Target, D,D-heptose 1,7-bisphosphate phosphatase: MKRAVFLDRDGTINYDKGYTYKLEDLKIYDDIIPILKKYYDSGYIIIVISNQSGINRGYFTVNDMKKFNDGIKRIFMEHGIVISDFYFCPHKPEENCECRKPKTGMVEQAVKKYGIDLKNSIVIGDRDDIDGELARNLGIKFIKVHGYSAP

Starting minibinder: QRKLTGKDQSELFNVVHKALVGIGKRNGLTLKHVDDAIDRAIASAAKARDPDAEMEEKLREWLRKLKKVSPAEIEEVLREVREFFERLRRQ

All complexes here are modeled, and all binding outcomes are predictions rather than measurements.

## Candidate 1

Q: Should His17 to Gln, in helix 1 of the starting binder, go into affinity maturation?

A: Yes; it is predicted to boost binding. Histidine only grazes target Tyr59, whereas glutamine hydrogen-bonds to it, apparently outweighing a lost hydrogen bond between binder Asp36 and target Tyr148. This candidate becomes the template, the best design so far and the base for further replacements.

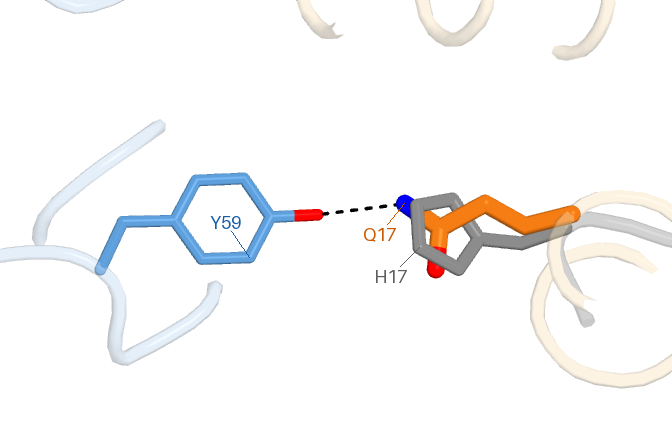
His17 to Gln beside target Tyr59, with the old side chain gray, the new one orange and target residues blue. The close-ups each come from a single predicted structure, whose polar contacts are dashed; the text follows the consensus of the predictions, so the two can differ.

## Candidate 2

Q: Would Gln9 to Val, in helix 1, be a gain or a loss for binding?

A: A large predicted loss. Glutamine rests against target Glu94, which short, nonpolar valine may suit poorly, though the candidate cannot be reliably placed on the target.

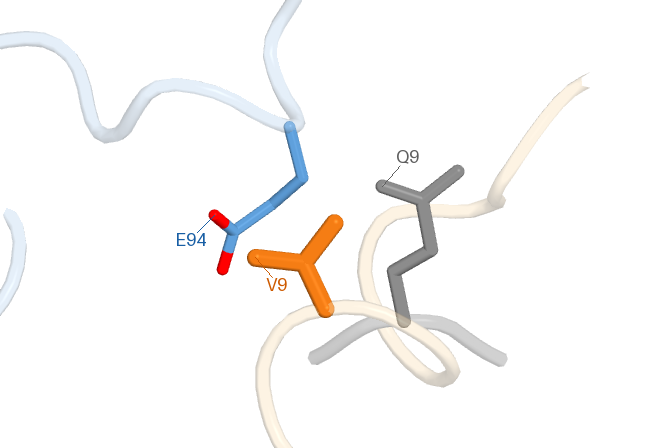
Gln9 to Val beside target Glu94.

## Candidate 3

Q: Does Lys32 to Leu, in helix 2, make the binder stickier?

A: No, far less sticky in the prediction. Lysine lies along target Gly18 and Tyr19. Leucine removes a possible repulsion with target Arg127, yet yields no dependable binding geometry, suggesting that length or positive charge matters more.

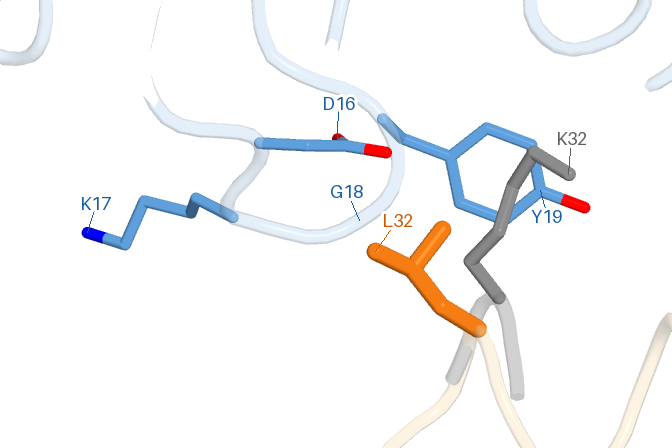
Lys32 to Leu, overlaid on the template's pose, near target Asp16, Gly18 and Tyr19.

## Candidate 4

Q: Could Ser10 to Arg, in helix 1, cost the binder some grip?

A: Yes, the predicted grip loosens. Serine hydrogen-bonds to target Lys92 and Glu94, while arginine merely brushes them. New contacts with target Lys17, Ala150 and Pro151 do not compensate, so a small hydroxyl seems the better fit.

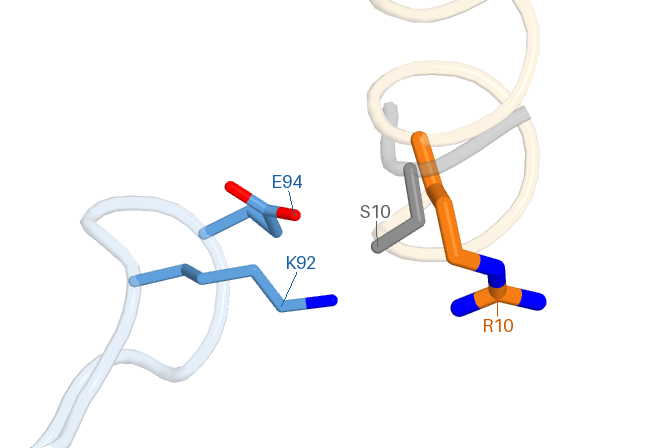
Ser10 to Arg near target Lys92 and Glu94.

## Candidate 5

Q: Is Asp35 to Met with Asp36 to Glu, both in helix 2, predicted to improve on the template?

A: No, it is a long step backward. Asp35 hydrogen-bonds to target Tyr19 and Tyr59, which methionine is ill equipped to do. Asp36 forms a salt bridge with target Arg127, and glutamate keeps the charge but adds length. The new arrangement is uncertain, and neither replacement can be blamed individually.

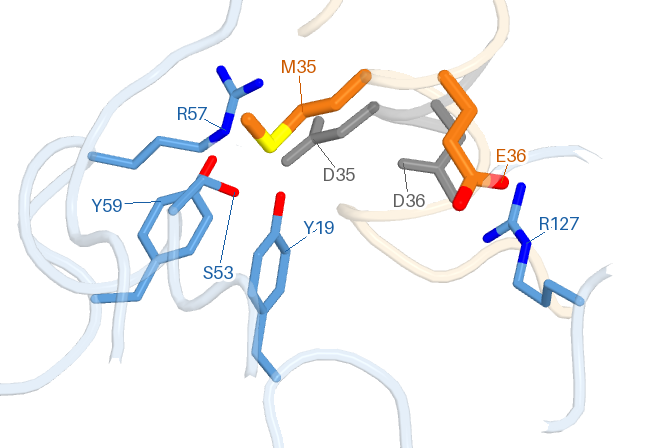
Asp35 to Met and Asp36 to Glu, overlaid on the template's pose, near target Tyr19, Tyr59 and Arg127.

## Candidate 6

Q: Should Asp39 to Ala, in helix 2, go into affinity maturation?

A: No; it is predicted to undermine binding severely. Aspartate pairs with target Arg57 and touches Pro93. Alanine leaves no trustworthy model of the complex, suggesting that this salt bridge outweighs any repulsion from nearby target Glu94.

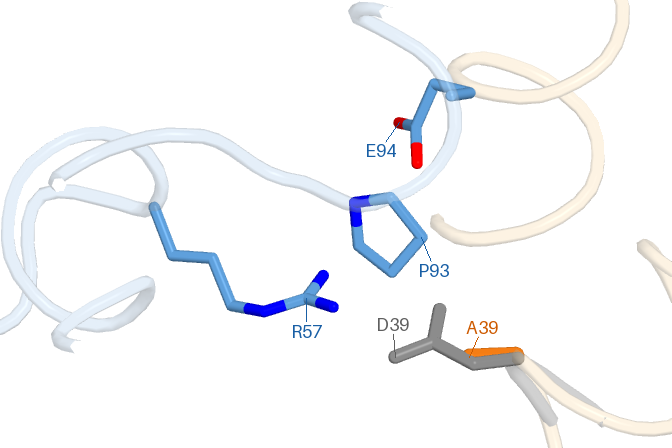
Asp39 to Ala, overlaid on the template's pose, near target Arg57, Pro93 and Glu94.

## Candidate 7

Q: Would Ser10 to Lys with Lys32 to Phe be a gain or a loss?

A: A large predicted loss. Lys10 forfeits serine's hydrogen bonds and brings positive charge close to target Lys92. Phe32 still meets target Gly18 and Tyr19, but is uncharged. Either replacement could be responsible, and added contacts with target Lys17 and Tyr148 do not rescue the pair.

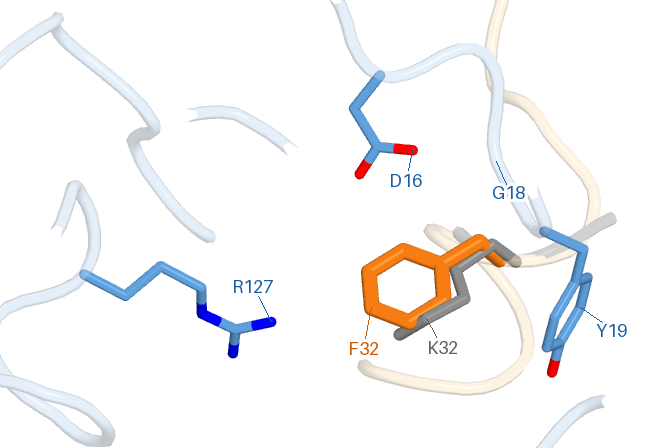
Lys32 to Phe near target Asp16, Gly18, Tyr19 and Arg127.

## Candidate 8

Q: Does Phe13 to Gln, in helix 1, with Asp39 to Tyr make the binder stickier?

A: No, it is predicted to be much less sticky. Both original residues engage target Arg57, one through an aromatic ring and the other through charge. Removing ring and charge together may explain why no convincing complex emerges.

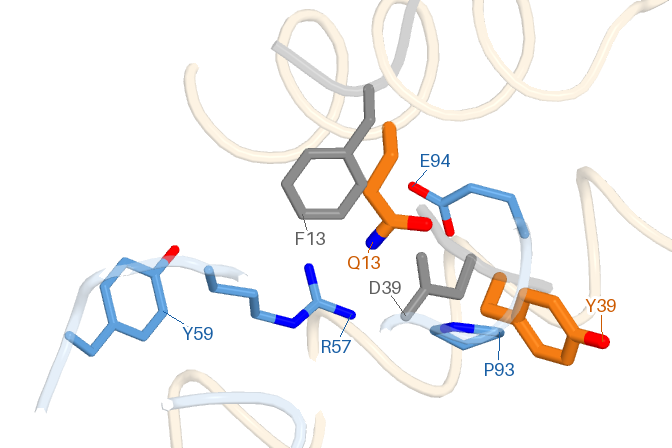
Phe13 to Gln and Asp39 to Tyr near target Arg57, Tyr59, Pro93 and Glu94.

## Candidate 9

Q: Could Phe13 to Asp alone cost the binder some grip?

A: Yes, the predicted grip loosens sharply. Aspartate could in principle pair with target Arg57, but the binder's placement becomes unreliable. The broad surface that phenylalanine lays against the arginine probably matters more here than an opposite charge.

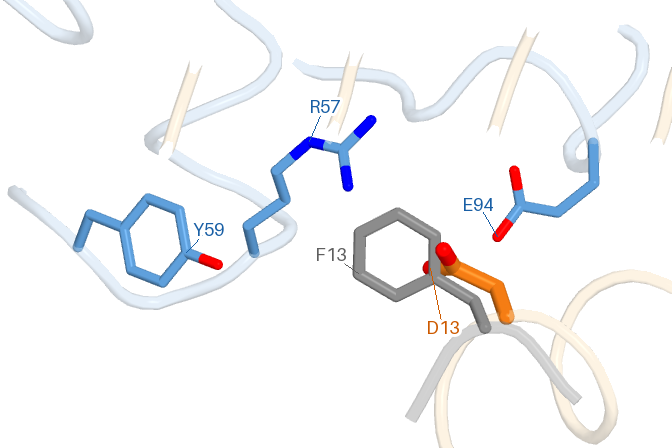
Phe13 to Asp near target Arg57, Tyr59 and Glu94.

## Candidate 10

Q: Is Gln9 to Arg with Thr30 to Ser predicted to improve on the template?

A: No, it is a major step backward. Gln9 contacts target Glu94, while Thr30, in a binder loop, only skims target Lys17 and Gly18. Arginine might be expected to suit a glutamate, but the docking is uncertain and the contacts do not explain the result.

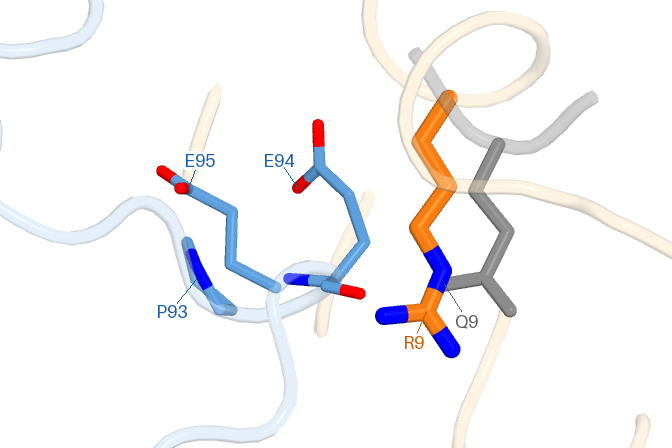
Gln9 to Arg, overlaid on the template's pose, near target Pro93, Glu94 and Glu95.

## Candidate 11

Q: Should Leu31 to Phe, in helix 2, go into affinity maturation?

A: No; it is expected to weaken binding greatly. Leucine nestles against target Tyr19 and Tyr59. Phenylalanine is also hydrophobic, but gives no credible bound position, perhaps because its rigid ring is too bulky.

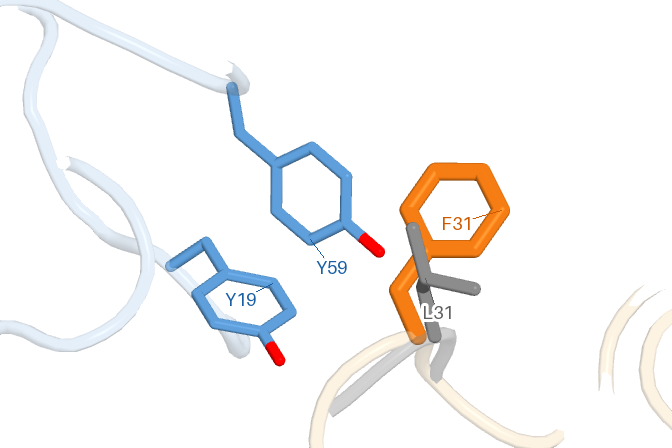
Leu31 to Phe, overlaid on the template's pose, beside target Tyr19 and Tyr59.

## Candidate 12

Q: Would Thr30 to Gln with Asp35 to Phe be a gain or a loss?

A: A heavy predicted loss, with the binding geometry unresolved. Phenylalanine cannot reproduce Asp35's hydrogen bonds to target Tyr19 and Tyr59. That seems likelier to matter than Thr30's faint contacts, but the two effects cannot be separated.

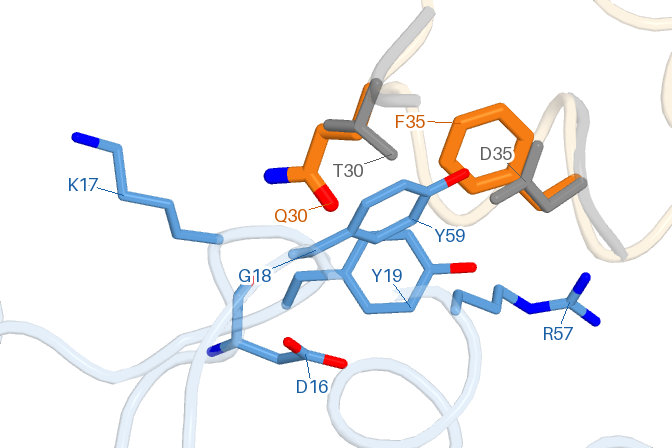
Thr30 to Gln and Asp35 to Phe, overlaid on the template's pose, near target Lys17, Gly18, Tyr19 and Tyr59.

## Candidate 13

Q: Does Gly6 to Ser, in helix 1, with Lys32 to Arg make the binder stickier?

A: Yes, stickier in the prediction. Glycine hardly reaches target Glu94, whereas serine hydrogen-bonds to its backbone. Arg32 keeps lysine's contacts and, though still near target Arg127, adds a salt bridge to target Asp16 and a backbone-to-backbone hydrogen bond with Gly18. Binder Leu29 also settles against target Pro151, and binder Thr30 against target Lys17 and Gly18. Either replacement may contribute, and both enter the template.

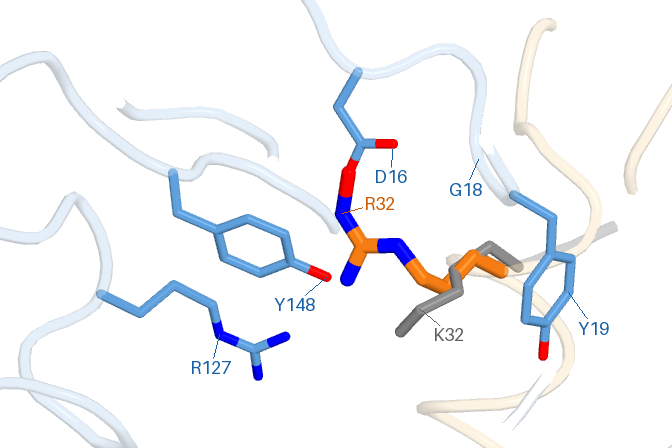
Lys32 to Arg near target Asp16, Gly18, Tyr19 and Arg127.

## Candidate 14

Q: Could Ser44 to Ala, in helix 2, cost the binder some grip?

A: No, the predicted grip stays about the same. Neither residue makes lasting contact with the target, which probably explains the indifference. The template keeps serine.

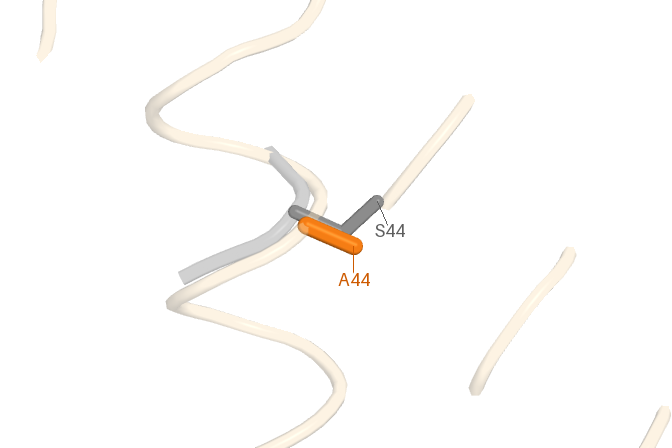
Ser44 to Ala, with no target residue close enough to draw.

## Candidate 15

Q: Is His33 to Gln, in helix 2, predicted to improve on the template?

A: No, they are roughly equal. Histidine leans on target Tyr148 and Ala150, while glutamine only grazes target Pro151. Binder Asp36 loses its hydrogen bond to target Tyr148, and binder Arg40 and Leu66 let go of target Pro151, so these contacts may be dispensable. Histidine stays.

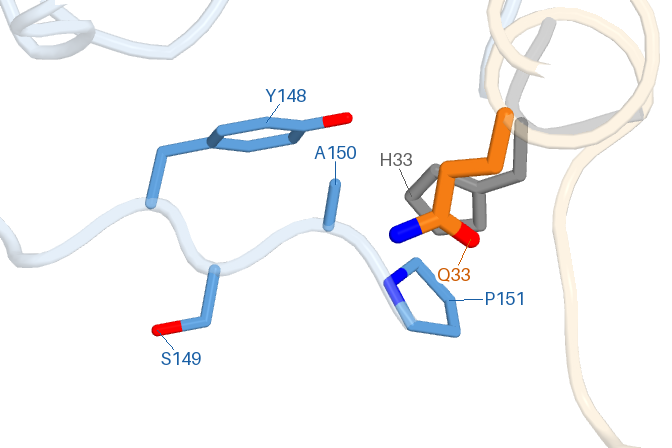
His33 to Gln near target Tyr148, Ala150 and Pro151.

## Candidate 16

Q: Should Ser6 to His with Leu66 to Ile go into affinity maturation?

A: No; the pair is predicted to undermine binding. His6 keeps the hydrogen bond to target Glu94's backbone and adds contact, while Ile66, in a binder loop, loses leucine's touch on target Pro151. That contact also vanishes in candidate 15 with little effect, so the cause is unclear.

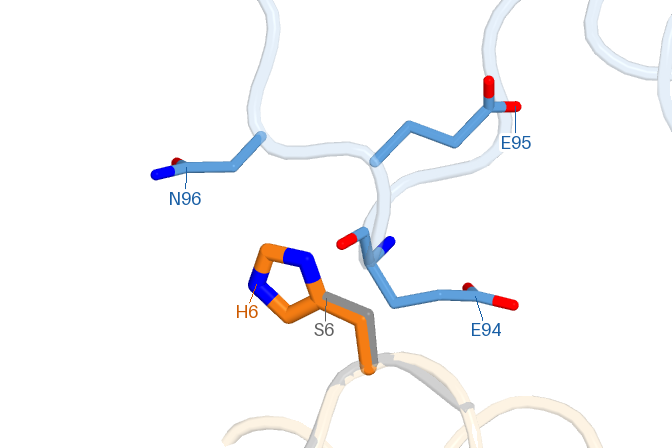
Ser6 to His near target Glu94, Glu95 and Asn96.

## Candidate 17

Q: Would Gln9 to Glu with Asp39 to Ser be a gain or a loss?

A: A large predicted loss. Glu9 scarcely meets target Glu94, perhaps through charge repulsion, and binder Ser6 and Ser10 lose their hydrogen bonds to the target. Ser39 hydrogen-bonds to target Arg57 and Glu94 but cannot form a salt bridge. A new one between binder Asp36 and target Arg100 does not make up for the combined changes.

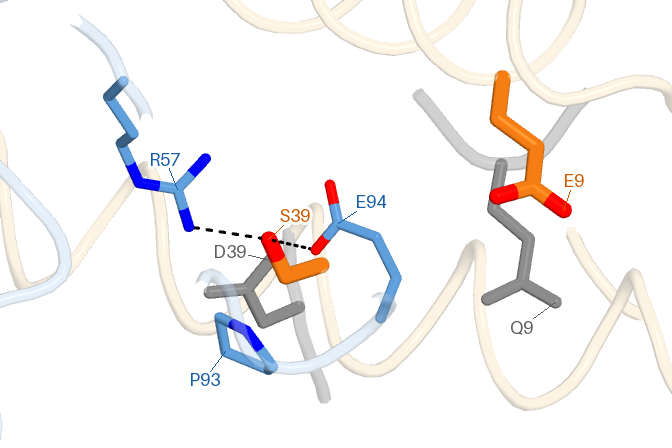
Gln9 to Glu and Asp39 to Ser near target Arg57, Pro93 and Glu94.

## What the predictions favor

Candidate 13 is the best overall, carrying Gly6 to Ser, His17 to Gln and Lys32 to Arg. Its modeled interface is confident, and it is predicted to bind far better than the starting design.

Final binder: QRKLTSKDQSELFNVVQKALVGIGKRNGLTLRHVDDAIDRAIASAAKARDPDAEMEEKLREWLRKLKKVSPAEIEEVLREVREFFERLRRQ

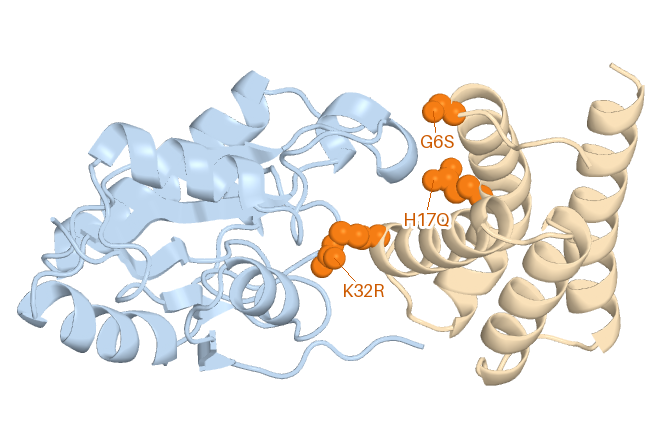
The final complex, with the target pale blue, the binder pale orange and side chains that differ from the start as orange spheres.

In binder helix 1, the predictions favor small hydroxyls at 6 and 10 and glutamine at 9, around target Glu94. Target Arg57 appears to want an aromatic ring at binder position 13 and aspartate at 39. Around target Tyr19 and Tyr59, the favored binder residues are Gln17 and Asp35 for hydrogen bonding and Leu31 for a snug hydrophobic fit. A long, positive side chain at 32 suits the target loop around Asp16, and binder Asp36 complements target Arg127. The support for positions 6, 35, 36 and for arginine at 32 comes only from paired replacements.

The predictions argue against long, positive side chains at 10, valine at 9, aspartate at 13, phenylalanine at 31, hydrophobic residues at 32 or 35, and removing the charge at 39. Positions 33 and 44 appear more forgiving.